Q: The target is a toxin from Cytophagales, possibly a single domain of it, with this sequence: MVLYQLSPAAEEDLIAIWLYLAENASEQVADNIIDELSDACQHLAQNPLTGRNRNELRKDLRSFPVSSYLIFYDIIALNHIVVRRVLHQRRDVNTILEG

The starting minibinder is: MTRRERQLRMLERAVRAYGAFSDEALEQLESFSDERLLYAARFMAENPGAFTSAEDFERFLDEVAAR

The predicted pose of the binder on its target:
């Protein structure tokens, strides 16, 4: 069984991404990006070591790029991850994740 | 899928993630006008970390309903 969960903060990140894209591009673009992020989360749950190790940000944290976004996640168990944040690549992730 | 349907689905996911899942909370969300759904979604997007518990999130929904 493959399982991924989003933290409350990650769910709020997705809400913000959808609103931004719906207002600045289109609702179809927004829906497509959210679907791409969800598909990537499913894939990462199946293949958790695919993402880049980000120990410099937080012990055992991993990241994976999708479009202009980074999925930050922890591996809980075989085929089980928790997505901690989904952030735009241009943001200062060091500041956001540390504080 | 309509804007309302997408926003409602996303807010319901947030309800579950905070552990605020209840028949009352979900019924309240489903009763929101499009304006209330947008207000709630925008508030969450603009105020990361505003809620620290299921109770905080439920209180927020009550405040949105009262607008």
């Amino acid at each position: 069984m493959v399982l991924y969960q989003l933290s409350p903060a990650a769910e709020e990140d997705l809400i913000a991404i959808w609103l931004y894209l719906a207002e600045n591009a289109s609702e179809q673009v927004a829906d497509n990006i959210i679907d791409e992020l969800s598909d990537a989360c499913q894939h990462l749950a199946q293949n958790p070591l695919t993402g880049r190790n980000r120990n410099e940000l937080r012990k055992d944290l991993r990241s994976f790029p999708v479009s202009s976004y980074l999925i930050f996640y922890d591996i809980i168990a075989l085929n089980h991850i928790v997505v901690r944040r989904v952030l735009h690549q241009r943001r200062d992730v060091n500041t956001i994740l540390e504080g | 899928m309509t804007r309302r349907e997408r926003q409602l689905r996303m807010l319901e996911r947030a309800v579950r993630a905070y552990g605020a899942f209840s028949d009352e909370a979900l019924e309240q969300l489903e009763s929101f006008s499009d304006e209330r759904l947008l207000y709630a979604a925008r508030f969450m997007a603009e105020n990361p970390g505003a809620f620290t518990s299921a109770e905080d999130f439920e209180r927020f929904l009550d405040e949105v309903a009262a607008r």

A: All the structures and outcomes here come from computational prediction, not from measurement.

Q: Is glycine in place of the binder's Arg13 a favourable change?

A: Yes, it is predicted to be favourable. Arg13, in the first helix, lies against the target's Glu11 and forms a salt bridge with it, whereas glycine only grazes that residue. The binder's Arg6 also gains contact with the target's Ile34, but the contacts don't readily explain why giving up a salt bridge helps. Gly13 is carried forward.

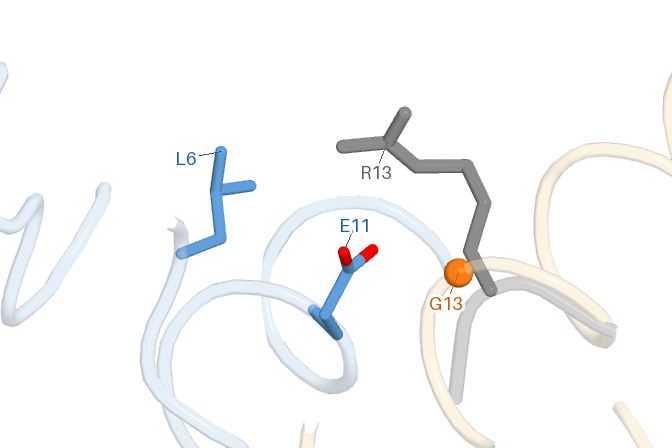
Glycine in place of binder Arg13 near target Leu6 and Glu11, with the old side chain gray, the new one orange and target residues blue. Only one of the repeated predictions is pictured each time, with dashes for its possible hydrogen bonds; the text counts only contacts that most of the models share.

Q: With leucine in place of Ala41, does the binder gain or lose affinity relative to the best design so far?

A: It gains predicted affinity. From the third helix, alanine hardly reaches the target's Ile15 and Leu19, while leucine settles against Ile15. That hydrophobic contact probably outweighs the packing lost by the binder's Arg3, Met10 and Tyr18. Leu41 stays.

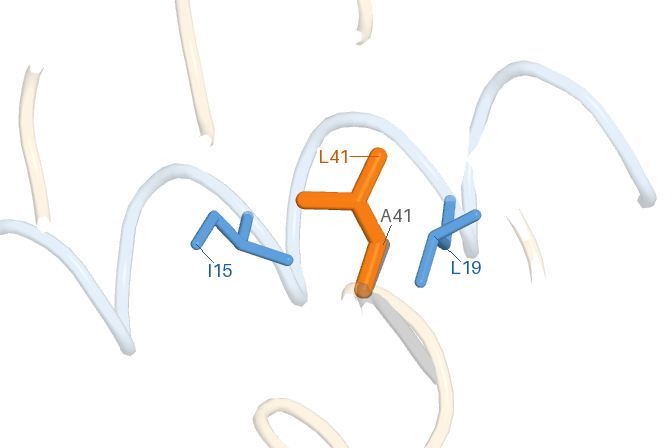
Leucine in place of binder Ala41, with target Ile15 and Leu19.

Q: Is it deleterious to put lysine in place of Arg3, threonine in place of Met10, histidine in place of Arg42 and histidine in place of Pro48?

A: Yes, severely so in the prediction, which finds no reliable binding pose. Arg3 and Arg42 form salt bridges with the target's Glu27 and Glu23, and Met10 covers its Ile15 and Trp18. Shorter side chains may serve these roles poorly, but no single change can be blamed.

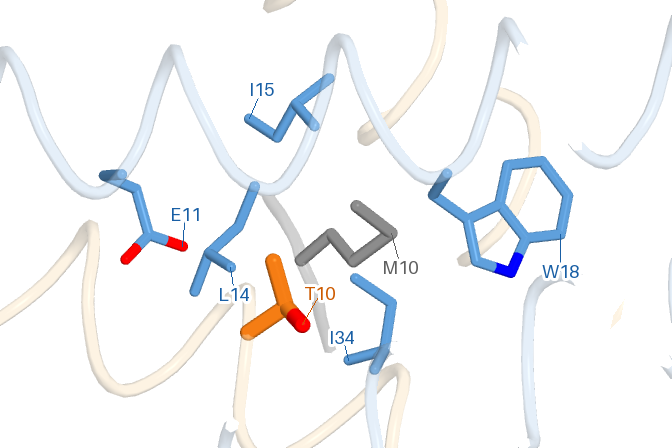
Threonine in place of binder Met10, with target Glu11, Leu14, Ile15, Trp18 and Ile34.

Q: Does histidine in place of Phe51 give the target a stronger partner?

A: No, the predicted partner is about equivalent. This loop phenylalanine only brushes the target's Glu12, and histidine makes no consistent contact, so little seems to be at stake. Phe51 remains.

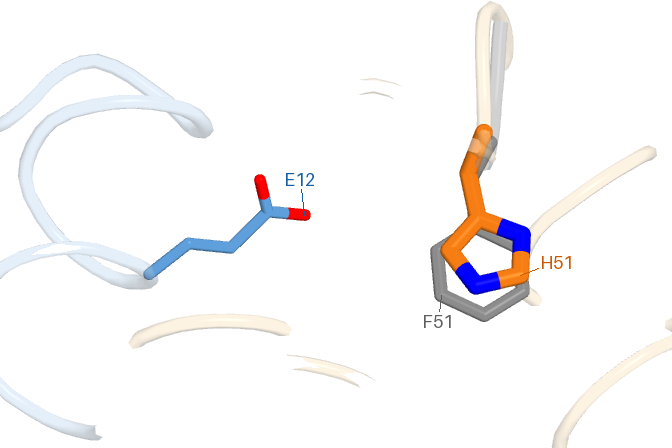
Histidine in place of binder Phe51, with target Glu12.

Q: If the binder carried lysine in place of Ala17, would binding get stronger?

A: No, it is expected to weaken sharply. Ala17 rests against the target's Pro8, and with lysine the binder cannot be placed with confidence. A long, charged side chain may not fit where a methyl group sits.

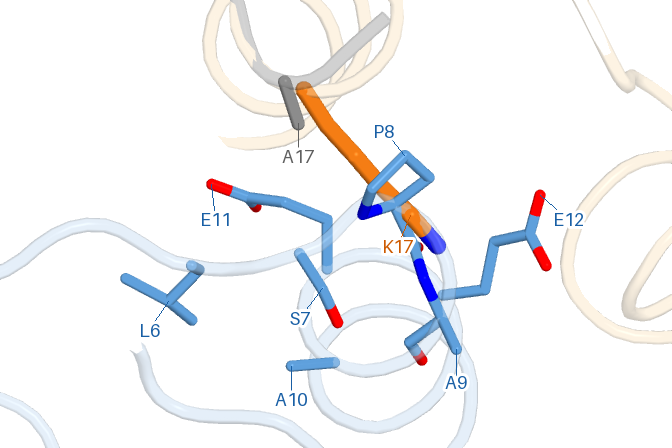
Lysine in place of binder Ala17, laid onto the earlier design's pose beside target Leu6 through Glu12.

Q: Is a mutant with leucine in place of Arg3, tyrosine in place of Arg6, histidine in place of Ala17 and leucine in place of Tyr18 favourable?

A: No, it is predicted to be very unfavourable, and its pose is uncertain. It removes the arginines that pair with the target's Glu27, Asp31 and Asp35, and the hydroxyl that hydrogen-bonds to its Glu12. It also adds bulk beside the target's Pro8. Any of these could contribute.

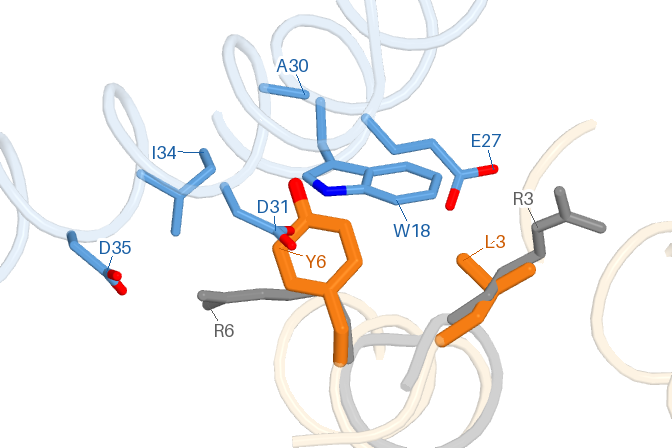
Tyrosine in place of binder Arg6 and leucine in place of Arg3, laid onto the earlier design's pose near target Trp18, Glu27, Asp31 and Asp35.

Q: Does affinity rise or fall with leucine in place of Met10, aspartate in place of Phe21, isoleucine in place of Met44 and aspartate in place of Thr52?

A: Predicted affinity rises. Leu10 keeps methionine's contacts with the target's Ile15 and Trp18 and adds Leu14, while Ile44 keeps Ile15 and adds Glu12. The binder's Tyr18 regains packing against that glutamate, though its Gly49 loses a backbone hydrogen bond there. Loop positions 21 and 52 make no lasting target contact before or after. Better packing is a plausible cause, but the credit belongs to the set, which all joins the best design so far.

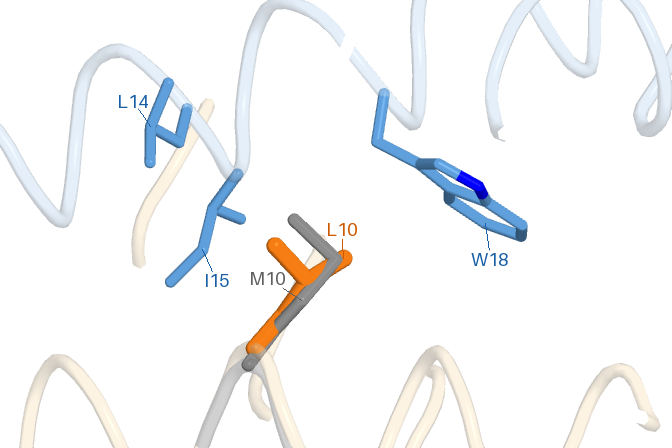
Leucine in place of binder Met10, with target Leu14, Ile15 and Trp18.

Q: Are alanine in place of Arg3, glutamine in place of Arg6, valine in place of Ile44 and leucine in place of Phe51 deleterious together?

A: Yes, they are predicted to be deleterious. Ala3 and Gln6 still touch the target's Glu27 and Asp31, respectively, but the salt bridges disappear, as does position 6's contact with the target's Trp18. Val44 loses the target's Glu12, and Leu51 has no stable contact. The missing positive charges are likely suspects, though this mutant doesn't isolate them.

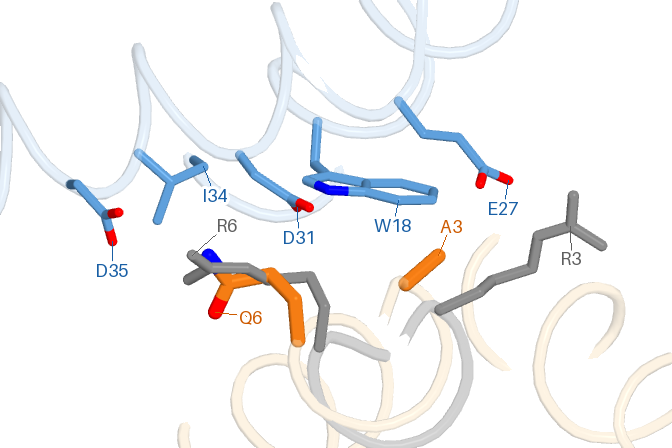
Glutamine in place of binder Arg6 and alanine in place of Arg3, with target Trp18, Glu27, Asp31, Ile34 and Asp35.

Q: Does the target get a stronger partner with glutamine in place of Arg3, tyrosine in place of Arg6, isoleucine in place of Leu41 and valine in place of Ala45?

A: No, a much weaker one is predicted. Gln3 and Tyr6 trade salt bridges for hydrogen bonds to the target's Glu27 and Asp35. Ile41 and Val45 touch more of the hydrophobic surface, including the target's Leu19, and the binder's Arg9 pairs with Asp35. These additions apparently fail to compensate, perhaps because neutral groups suit the acidic patch less well.

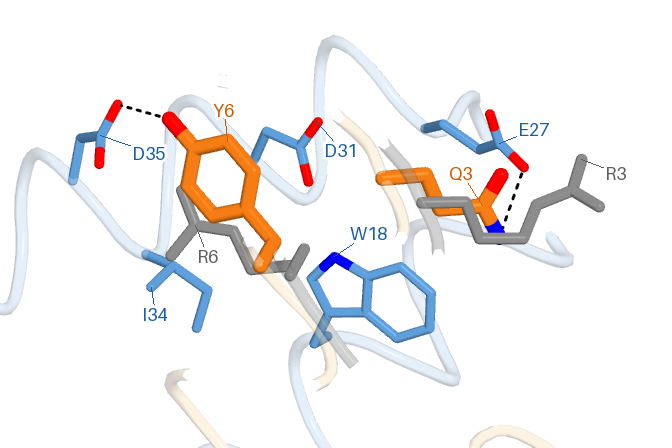
Tyrosine in place of binder Arg6 and glutamine in place of Arg3, with target Trp18, Glu27, Asp31, Ile34 and Asp35.

Q: Would binding strengthen with leucine in place of Arg6, asparagine in place of Ala17, tyrosine in place of Leu38 and lysine in place of Phe51?

A: No, modelled binding weakens greatly, with no dependable pose. Leucine cannot replace Arg6's salt bridges, and asparagine may crowd the spot where Ala17 now meets the target's Pro8 and Glu11. Leu38 and Phe51 only skim the target. The individual effects can't be separated.

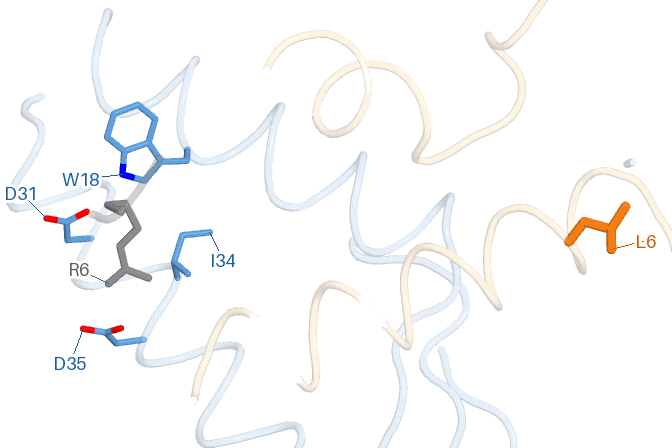
Leucine in place of binder Arg6, laid onto the earlier design's pose near target Trp18, Asp31, Ile34 and Asp35.

Q: Is proline in place of Gly13 a favourable change?

A: No, it is computed to be unfavourable. Both residues make only glancing contact with the target's Glu11, and a few contacts even appear elsewhere, so contacts don't explain the loss. Proline lacks a backbone NH and may disturb the first helix.

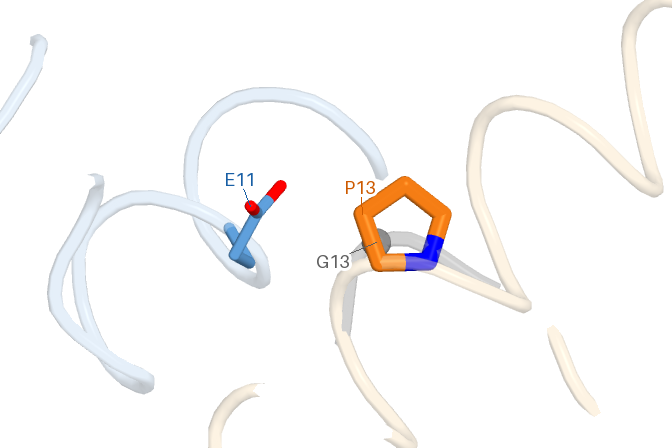
Proline in place of binder Gly13, with target Glu11.

Q: Does phenylalanine in place of Ala17 gain or lose affinity?

A: It loses a great deal of predicted affinity. Alanine's fit against the target's Pro8 and Glu11 gives way to an unresolved binding pose. Since a hydrophobic ring fares as poorly as lysine, size is the likely problem.

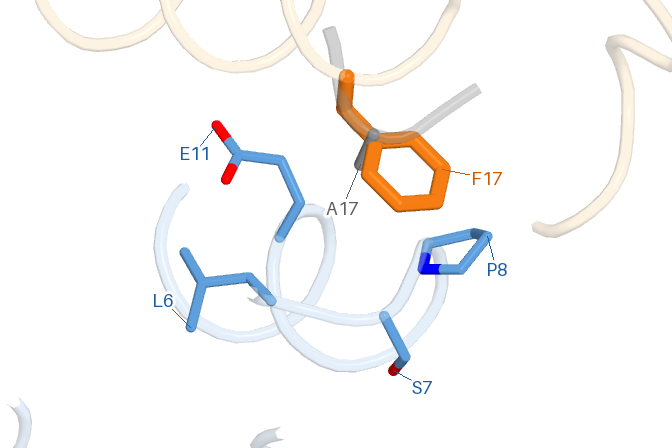
Phenylalanine in place of binder Ala17, with target Leu6, Ser7, Pro8 and Glu11.

Q: Is it deleterious to combine valine in place of Arg6, arginine in place of Tyr18, threonine in place of Leu41 and histidine in place of Ile44?

A: Yes, the predicted harm is large, and no convincing complex emerges. Arg6's salt bridges and Tyr18's ring against the target's Pro8 are removed, while more polar residues replace the hydrophobic pair on its Ile15. The damage could come from any or all of them.

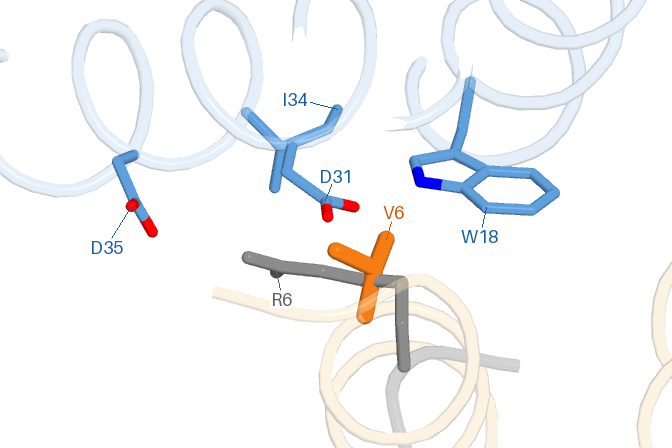
Valine in place of binder Arg6, with target Trp18, Asp31, Ile34 and Asp35.

Q: Does valine in place of Ile44, on its own, make a stronger partner?

A: No, an equivalent one in the prediction. Valine keeps isoleucine's contacts with the target's Glu12 and Ile15, while the binder's Leu41 and Arg42 reach the target's Trp18 and Leu19, respectively. This suggests that valine was not the main fault in the earlier combination containing it. Ile44 is retained.

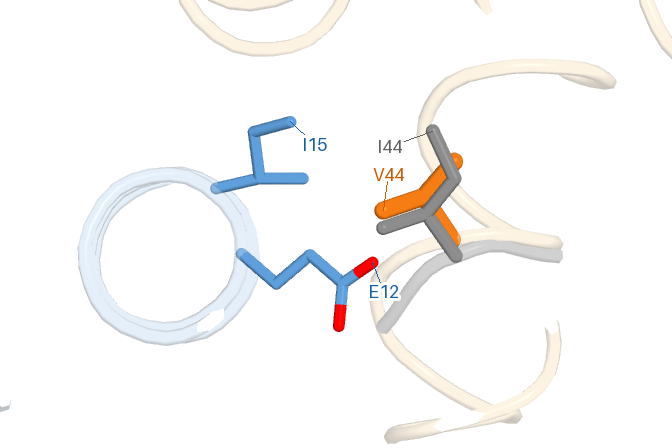
Valine in place of binder Ile44, with target Glu12 and Ile15.

Q: If the binder carried glutamate in place of Arg6, would binding get stronger?

A: No, it is expected to weaken. Glutamate still lies against the target's Trp18, but loses Ile34 and puts a negative charge beside Asp31 and Asp35, where arginine forms salt bridges. Attraction presumably turns to repulsion, and this time the change is isolated.

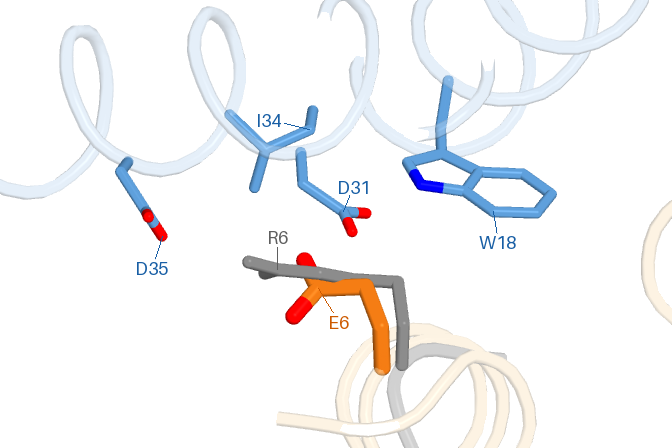
Glutamate in place of binder Arg6, with target Trp18, Asp31, Ile34 and Asp35.

Q: Is asparagine in place of Gln7 favourable?

A: No, the prediction is unfavourable. Gln7, in the first helix, lies against the target's Trp18, which the shorter asparagine scarcely reaches. The binder's Leu10 also loses the target's Leu14. Side-chain reach seems to matter here.

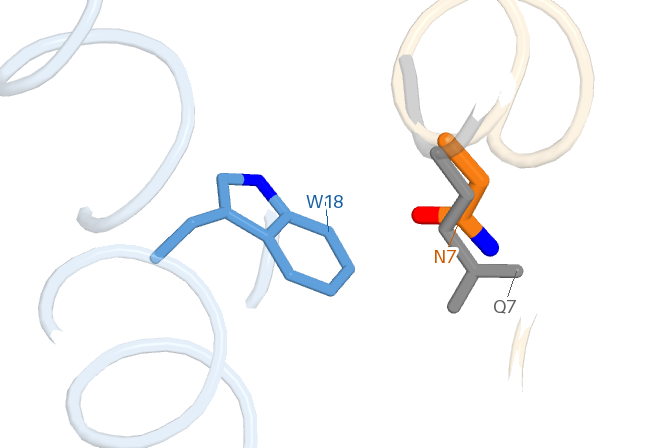
Asparagine in place of binder Gln7, with target Trp18.

Q: Is affinity gained or lost with tyrosine in place of Arg6, alanine in place of Gln7, glycine in place of Ala14 and serine in place of Ala45?

A: Much predicted affinity is lost. Tyr6 hydrogen-bonds to the target's Asp35 but gives up the salt bridges, even though the binder's Arg9 supplies one. Ala7 and Ser45 keep their contacts with the target's Trp18 and Ala16, while Gly14 loses a faint touch on its Ile15 and may loosen the helix. The blame can't be assigned to one change.

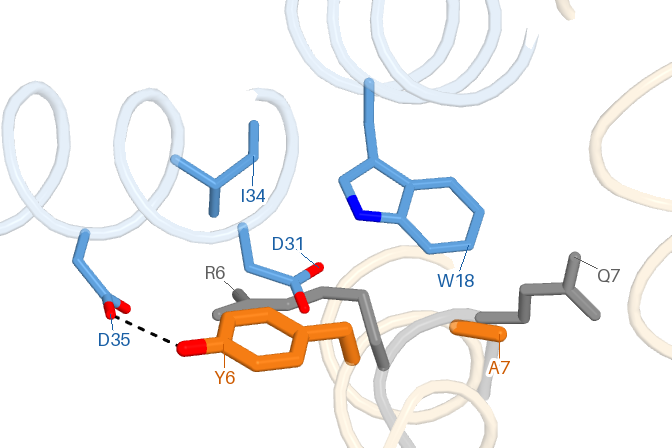
Tyrosine in place of binder Arg6 and alanine in place of Gln7, with target Trp18, Asp31, Ile34 and Asp35.

Q: Is methionine in place of Gln7 deleterious?

A: No, it is predicted to be neutral. Methionine lies against the target's Trp18 as glutamine does, suggesting that this contact doesn't need the amide. Gln7 stays.

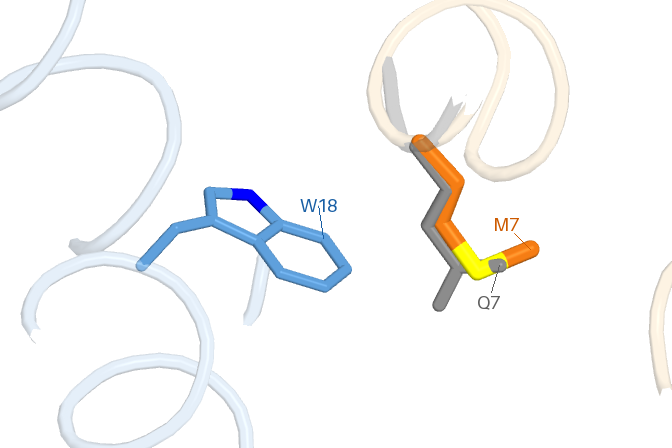
Methionine in place of binder Gln7, with target Trp18.

Q: Which design is best overall?

A: The one carrying Leu10, Gly13, Asp21, Leu41, Ile44 and Asp52. It has a confidently modelled interface and is predicted to bind far better than the starting design.

Its sequence is: MTRRERQLRLLEGAVRAYGADSDEALEQLESFSDERLLYALRFIAENPGAFDSAEDFERFLDEVAAR

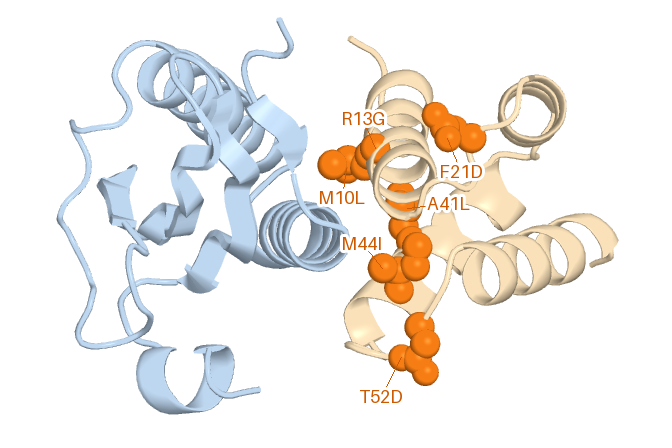
The whole final complex, with the target pale blue, the binder pale orange and side chains that differ from the start as orange spheres.

Q: What does this target want from a binder?

A: The predictions favor hydrophobic packing bordered by positive charge. Binder Leu10 covers the target's Leu14, Ile15 and Trp18, while Leu41 and isoleucine or valine at 44 meet its Ile15. Glutamine or methionine at binder position 7 lies along the target's Trp18, and Ala45 sits against its Ala16.

Arginines at binder positions 3, 6 and 42 pair with the target's Glu27, Asp31 and Asp35, and Glu23, respectively, though only Arg6 is tested alone. Beside the target's Pro8, the predictions favor a small alanine at binder position 17, with Tyr18 hydrogen-bonding to the target's Glu12.

They disfavor bulk at 17, negative charge at 6, asparagine at 7 and proline at 13, and every mutant that gives up Arg6 fares worse. Not every salt bridge is worth keeping, however, since glycine is predicted to do better than arginine at 13.